# Minibinder mutations against a DUF5615 family PIN-like protein

The starting design was a 68-residue minibinder against a DUF5615 family PIN-like protein from an Actinomycetes bacterium.

Target: MRRRSALRLLLDANLSSRRIGSPLRERGQDLRVIADERAYEGLADELLIELASTDNRILITRSSRHFAPICRTWAEAGREHAGVILIWMLSHRQFGEIVQGVERWLDATSDPAGWRGIVVSI

Starting binder: VSFRIRTSWSLEELEEEAARKIEELAEEGREEEVFRVGLDALAYLRFLPAADAPTEEQVRAFIEALLR

Every structure and outcome here was computed, and no binding was measured.

The binder's N-terminal segment lay along the target's Ile118–Val120 strand, with backbone hydrogen bonds from Ile5 to Val119 and from Thr7 to Gly117. Its second helix covered target Ala68, Trp88 and Met89, and the following loop also rested on Trp88.

Each step mutated the reference, the best design so far, and its mutations were discarded unless they improved on it. Mutated residues are the binder's, and the partners they touch are the target's.

## Step 1: Val1→Met, Thr7→Ser, Ser10→Thr

In the N-terminal segment, Val1 touched Trp105, Thr7 packed against Cys71, His81 and Val119, and Ser10 had no steady partner. Predicted affinity fell. Ser7 kept the hydrogen bonds but packed only on Cys71, and binder Arg36 lost its bond to Ser121. No single cause could be separated.

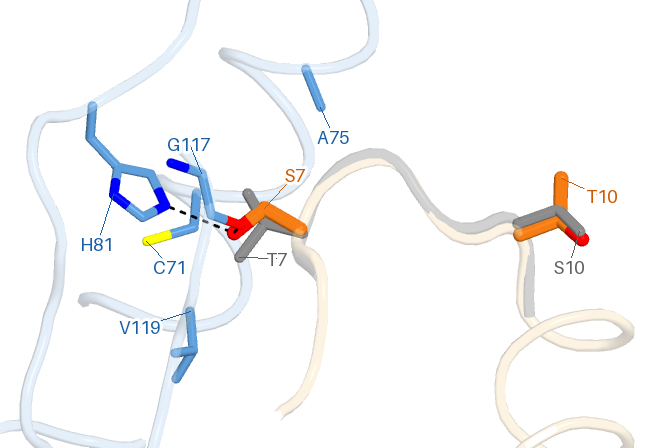
Thr7→Ser and Ser10→Thr with target Cys71, His81 and Val119; old side chains are gray, new ones orange and target residues blue. Here and below, any dashes link polar atoms that lie close in one sampled model; the text goes by what most predictions agree on, which may be fewer bonds.

## Step 2: Ser2→Gly, Ala51→Glu, Ala53→Leu

Ser2 grazed Trp105. In the loop after the second helix, Ala51 was free and Ala53 rested on Trp88. Predicted affinity rose, making this the reference. Glu51 formed a salt bridge with Arg62, and Leu53 reached Met89 as well as Trp88. Charge pairing and wider hydrophobic cover may both have helped.

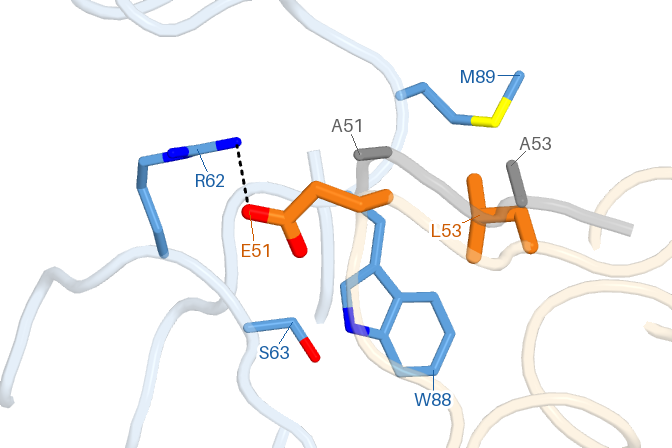
Ala53→Leu and Ala51→Glu with target Arg62, Trp88 and Met89.

## Step 3: Arg4→His, Leu48→Phe

Arg4 lay across Trp105, Ile118 and Val120 and bonded to the Gly114 backbone, while Leu48, in the second helix, made a backbone hydrogen bond to Ser63. The pair lowered predicted affinity. His4 kept the packing but bonded to Thr109 instead, Phe48 only brushed Ser64 and Arg65, and the Glu51 salt bridge disappeared. The lost polar links were a plausible cause.

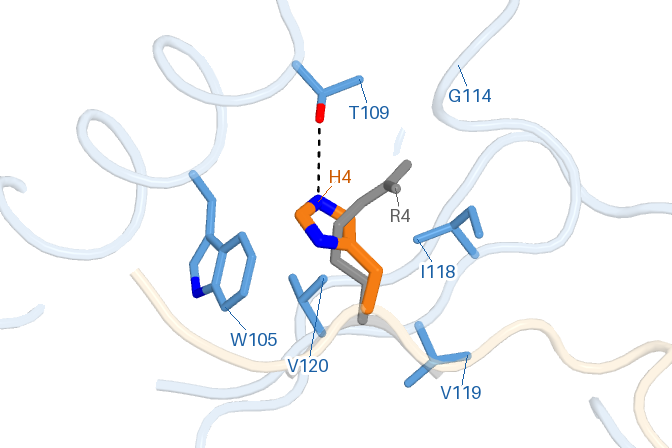
Arg4→His with target Trp105, Thr109, Gly114 and Ile118.

## Step 4: Thr7→Ser, Ala50→Gly

Thr7 still sat against Cys71, His81 and Val119, and loop residue Ala50 against Trp88. Predicted affinity rose sharply, and both mutations entered the reference. Ser7 retained the hydrogen bonds, while Gly50 left Trp88 and grazed Arg65. Elsewhere, binder Leu11 gained packing on Arg72, Leu39 on Trp88 and Tyr44 on Val119. Glycine's flexibility may have let the binder settle differently, though neither mutation was tested alone.

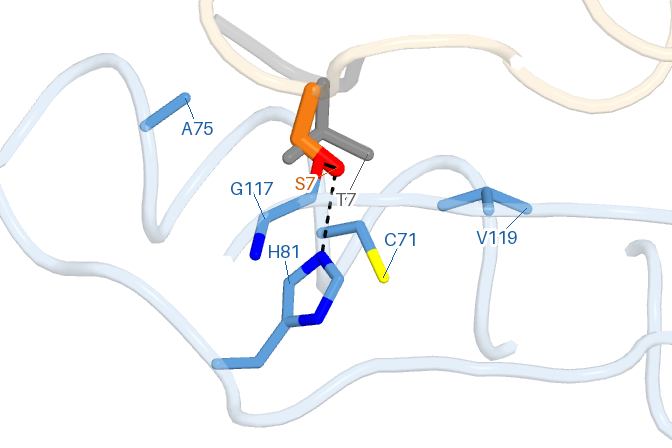
Thr7→Ser with target Cys71, His81, Gly117 and Val119.

## Step 5: Val1→Met, Arg6→Asp

Val1 now only skimmed Trp105, and Arg6 leaned on Ile118. A steep fall in predicted affinity followed. Met1 reached Arg104 and Trp105, and Asp6 still touched Ile118. However, binder Ser7, Leu11 and Arg36 lost packing, suggesting a wider shift.

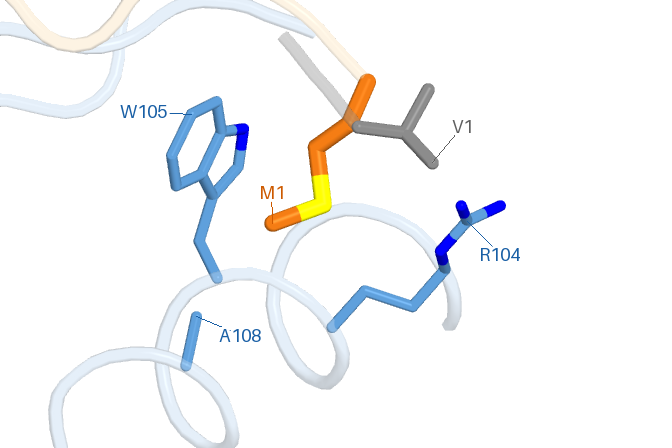
Val1→Met with target Arg104 and Trp105.

## Step 6: Arg6→Asp, Glu31→Pro

Arg6 lay on Ile118, while Glu31, in the second helix, had no steady partner. Predicted affinity dropped. Asp6 kept its contact and Pro31 made none, leaving the result largely unexplained. Charge reversal or proline's effect on the helix could have contributed.

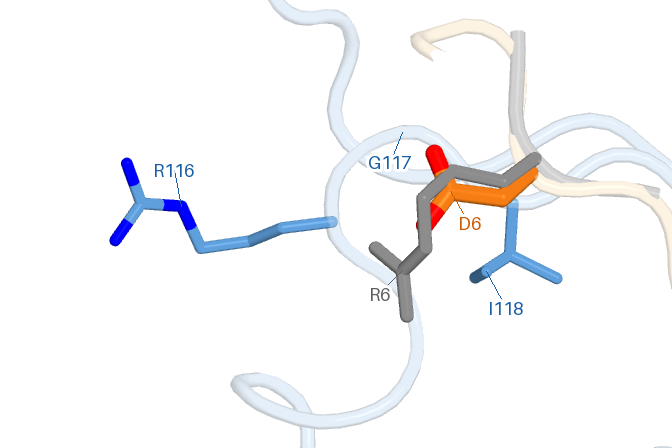
Arg6→Asp with target Arg116, Gly117 and Ile118.

## Step 7: Val1→Met, Leu11→Pro

Val1 was marginal at Trp105, and Leu11, in the first helix, packed on Arg72. Predicted affinity fell heavily. Met1 spread over Arg104, Trp105 and Ala108, but Pro11 lost Arg72. Leucine's reach probably suited the aliphatic part of that arginine better.

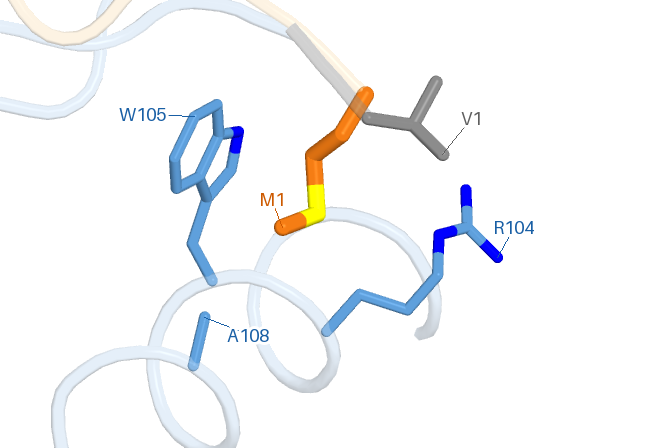
Val1→Met with target Arg104, Trp105 and Ala108.

## Step 8: Val1→His, Tyr44→Leu

Val1 grazed Trp105, and Tyr44, in the second helix, spanned Ala68 and Val119. The fall in predicted affinity was large. His1 found no steady partner and Leu44 held only Ala68, so the ring may have been needed to bridge the target's helix and strand.

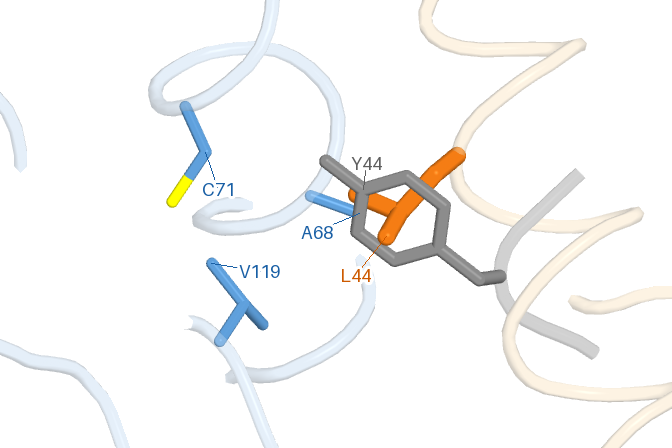
Tyr44→Leu with target Ala68, Cys71 and Val119.

## Step 9: Val1→Met, Glu16→Arg

Val1 brushed Trp105, while Glu16, in the first helix, made no lasting contact. Predicted affinity declined. Met1 again gained packing and Arg16 stayed free. Extra terminal contact apparently did not offset packing lost at binder Ser7, Leu11 and Arg36.

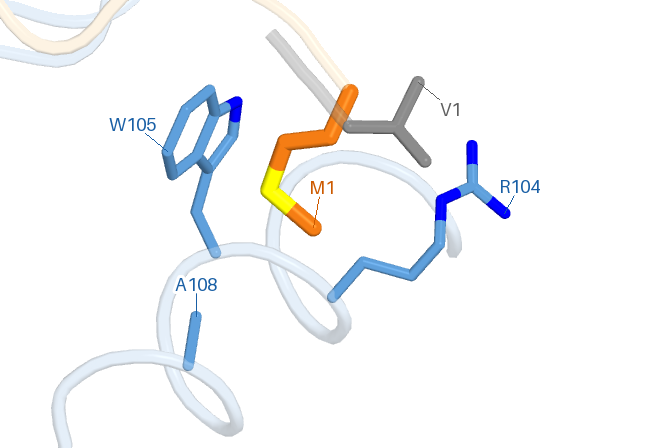
Val1→Met with target Arg104, Trp105 and Ala108.

## Step 10: Arg4→Leu, Glu51→Asp

Arg4 combined hydrophobic packing with its bond to Gly114, and Glu51 by now only skimmed Arg65. Together the mutations cut predicted affinity sharply. Asp51 made a backbone hydrogen bond to Arg65. Leu4 preserved the packing, but its nonpolar side chain could not bond to Gly114, a possible source of the loss.

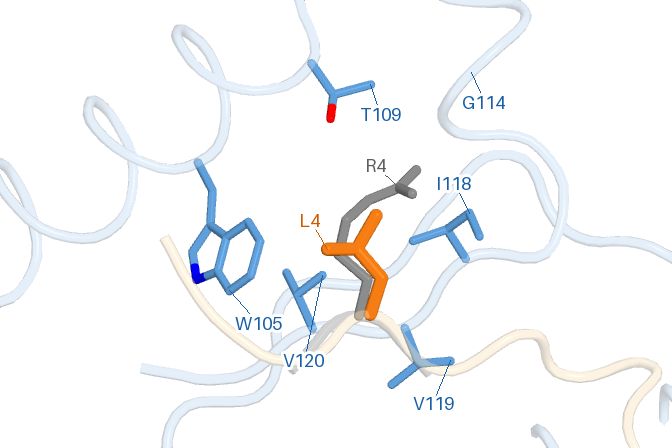
Arg4→Leu with target Trp105, Gly114, Ile118 and Val120.

## Step 11: Ser7→Thr, Glu51→Gly

Ser7 touched Cys71 and bonded to His81 and Gly117, while Glu51 grazed Arg65. Predicted affinity ended far lower. Thr7 added packing on Ala75 and His81, and Gly51 bonded to Arg65 through its backbone. Binder Leu11, Leu39 and Leu48 lost packing, perhaps because the extra methyl or the altered loop changed the fit.

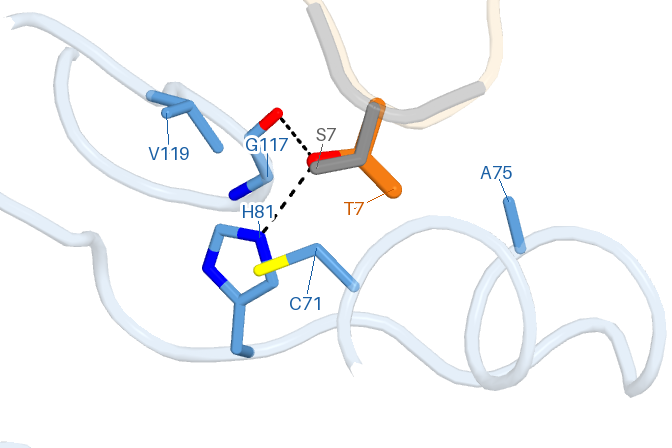
Ser7→Thr with target Cys71, Ala75 and His81.

## Step 12: Val1→Met, Arg4→Pro, Arg6→Asp

Val1 skimmed Trp105, both arginines lay on Ile118, and Arg4 also reached Trp105, Val120 and Gly114. Predicted affinity went down. Pro4 kept Trp105 and Val120 but lost Ile118 and Gly114. The fall was milder than with the other two mutations alone in step 5, which the contacts did not explain.

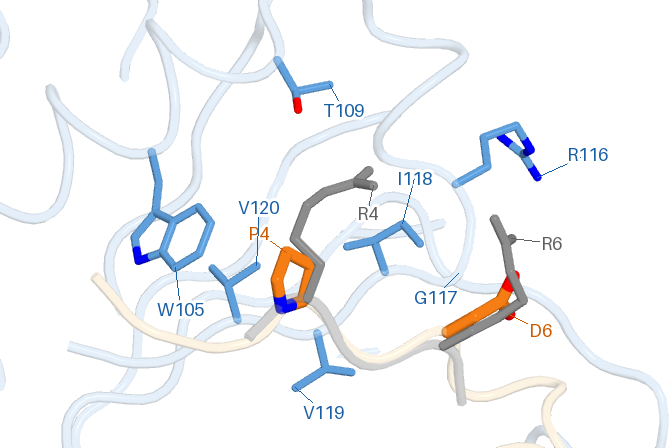
Arg4→Pro and Arg6→Asp with target Trp105, Ile118 and Val120.

## Step 13: Val1→Met, Phe3→Leu, Glu56→Asp

Val1 and Phe3 both grazed Trp105, and Phe3 also skimmed Val119 and Val120. Glu56, in the third helix, was free. The result was lower predicted affinity. Leu3 and Asp56 changed no contacts, but Met1 packed on Trp105 while binder Arg4 left it, possibly a poor exchange.

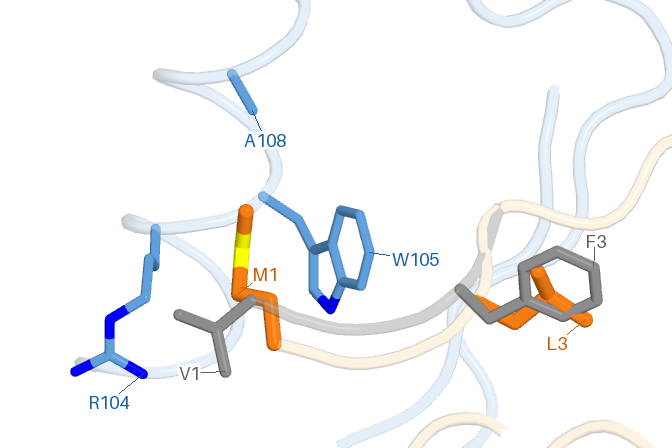
Val1→Met and Phe3→Leu with target Arg104 and Trp105.

## Step 14: Ser10→Gln, Asp52→Asn

Ser10 brushed Arg72, and loop residue Asp52 formed a salt bridge with Arg65. Predicted affinity dropped steeply. Gln10 made no steady contact and Asn52 only grazed Arg65. Asparagine has a similar shape without the charge, so the broken ion pair was the likeliest cause.

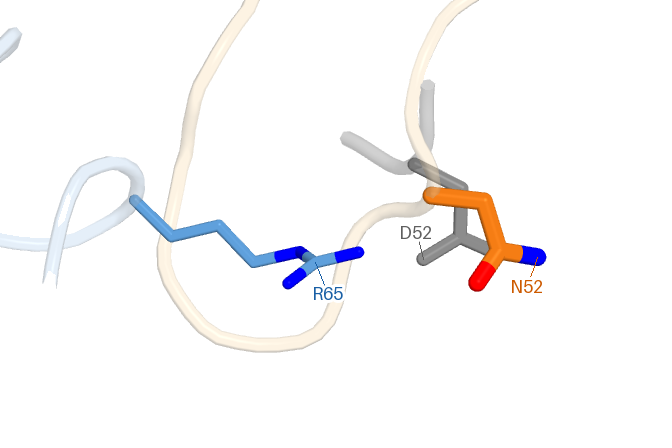
Asp52→Asn with target Arg65.

## Step 15: Phe3→Leu, Arg36→Asn, Leu53→Thr

Phe3 was peripheral, Arg36 reached from the second helix to Met89 and the Ser121 backbone, and Leu53 covered Trp88. These changes brought a large fall in predicted affinity. Leu3 stayed peripheral, Asn36 lost both partners, and Thr53 only skimmed Trp88 and Met89. Shorter polar side chains probably left this hydrophobic patch poorly covered.

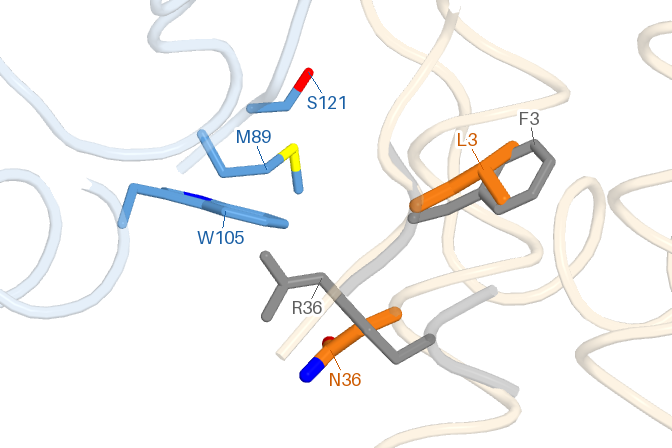
Phe3→Leu and Arg36→Asn with target Met89, Trp105 and Ser121.

## Step 16: Ala43→Val, Phe47→Leu

In the second helix, Ala43 sat on Trp88, and Phe47 touched Ser64, Arg65, Ala68 and Trp88. Predicted affinity fell a long way. Val43 stayed on Trp88, but Leu47 retained only Arg65. The broad ring likely filled this site better, although crowding by valine remained possible.

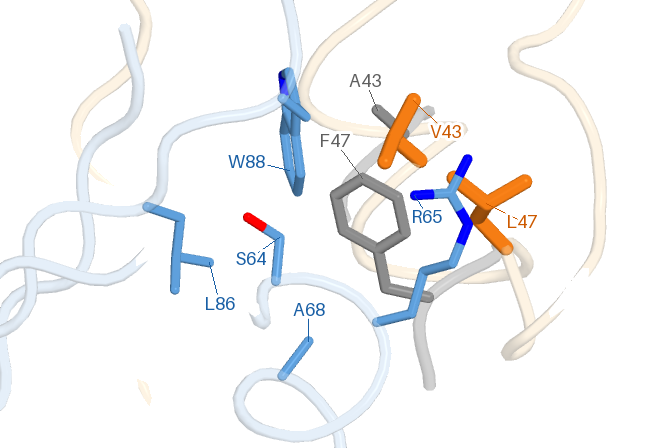
Phe47→Leu and Ala43→Val with target Ser64, Arg65, Ala68 and Trp88.

## Step 17: Arg4→Asn, Leu11→Ile, Arg36→His

Arg4 held the Trp105 patch and Gly114, Leu11 held Arg72, and Arg36 held Met89 and Ser121. The loss in predicted affinity was severe. Asn4 kept only Ile118, Ile11 lost its partner, and His36 merely grazed Met89. Each replacement seemed to lack the needed reach or shape.

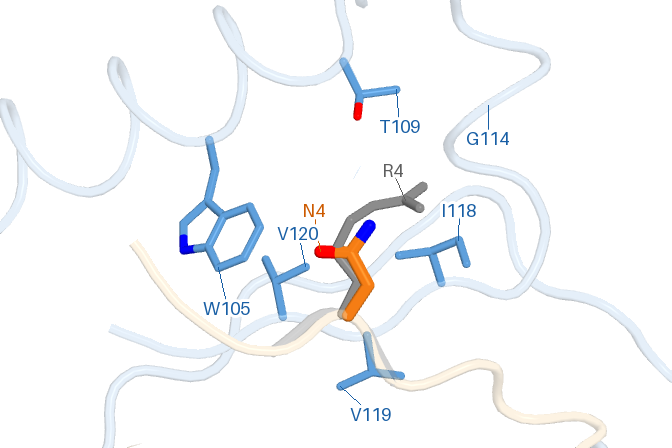
Arg4→Asn with target Trp105, Gly114, Ile118 and Val120.

## Step 18: Gly2→Ser, Glu24→Arg

Gly2 skimmed Trp105, and Glu24, in the first helix, had no steady partner. Predicted affinity sank markedly. Neither position changed its contacts, so the cause was unclear, though binder Arg4 lost Ile118 and Ser7 lost Cys71 and a bond to Gly117.

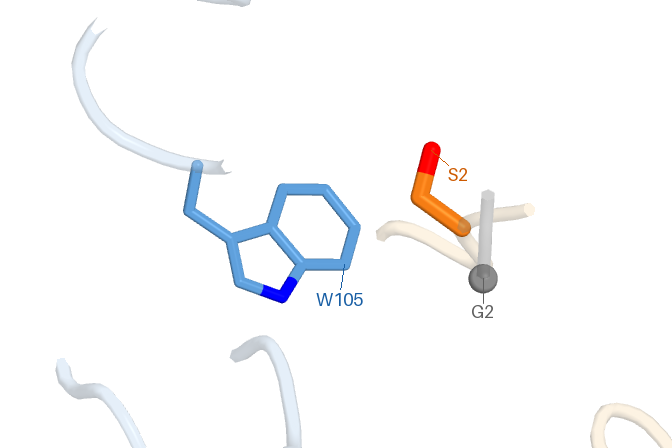
Gly2→Ser with target Trp105.

## The final design and what the target wants

The step 4 design was best overall, with a confidently modelled interface and predicted affinity far above the start. It carried Ser2→Gly, Thr7→Ser, Ala50→Gly, Ala51→Glu and Ala53→Leu.

Final binder: VGFRIRSSWSLEELEEEAARKIEELAEEGREEEVFRVGLDALAYLRFLPGEDLPTEEQVRAFIEALLR

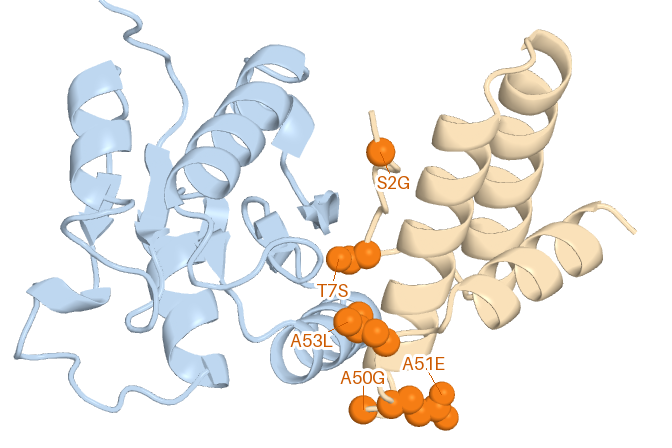
The final complex, with the target pale blue, the binder pale orange and side chains that differ from the start as orange spheres.

Because mutations came in groups, preferences at single positions are inferences. Along the target's strand, the predictions favor backbone pairing through binder positions 5 and 7, with a small hydroxyl side chain at 7 bonding to His81. They also favor long side chains that both pack and hydrogen-bond, with binder Arg4 reaching Trp105 and Gly114, and Arg36 reaching Met89 and Ser121.

On the neighboring surface, they favor aromatic rings at binder positions 44 and 47 over target Ala68, and leucines at 11 and 48 against Arg72. Binder Leu39, Ala43 and Leu53 supply nonpolar cover for Trp88. The adjoining binder loop appears best with glycine at 50 and a negative charge at 52 facing target Arg65.

The predictions argue against shrinking the aromatics, shortening the interface arginines or neutralizing Asp52. Added contact was not enough in itself: every design with methionine at position 1 had lower predicted affinity than its reference.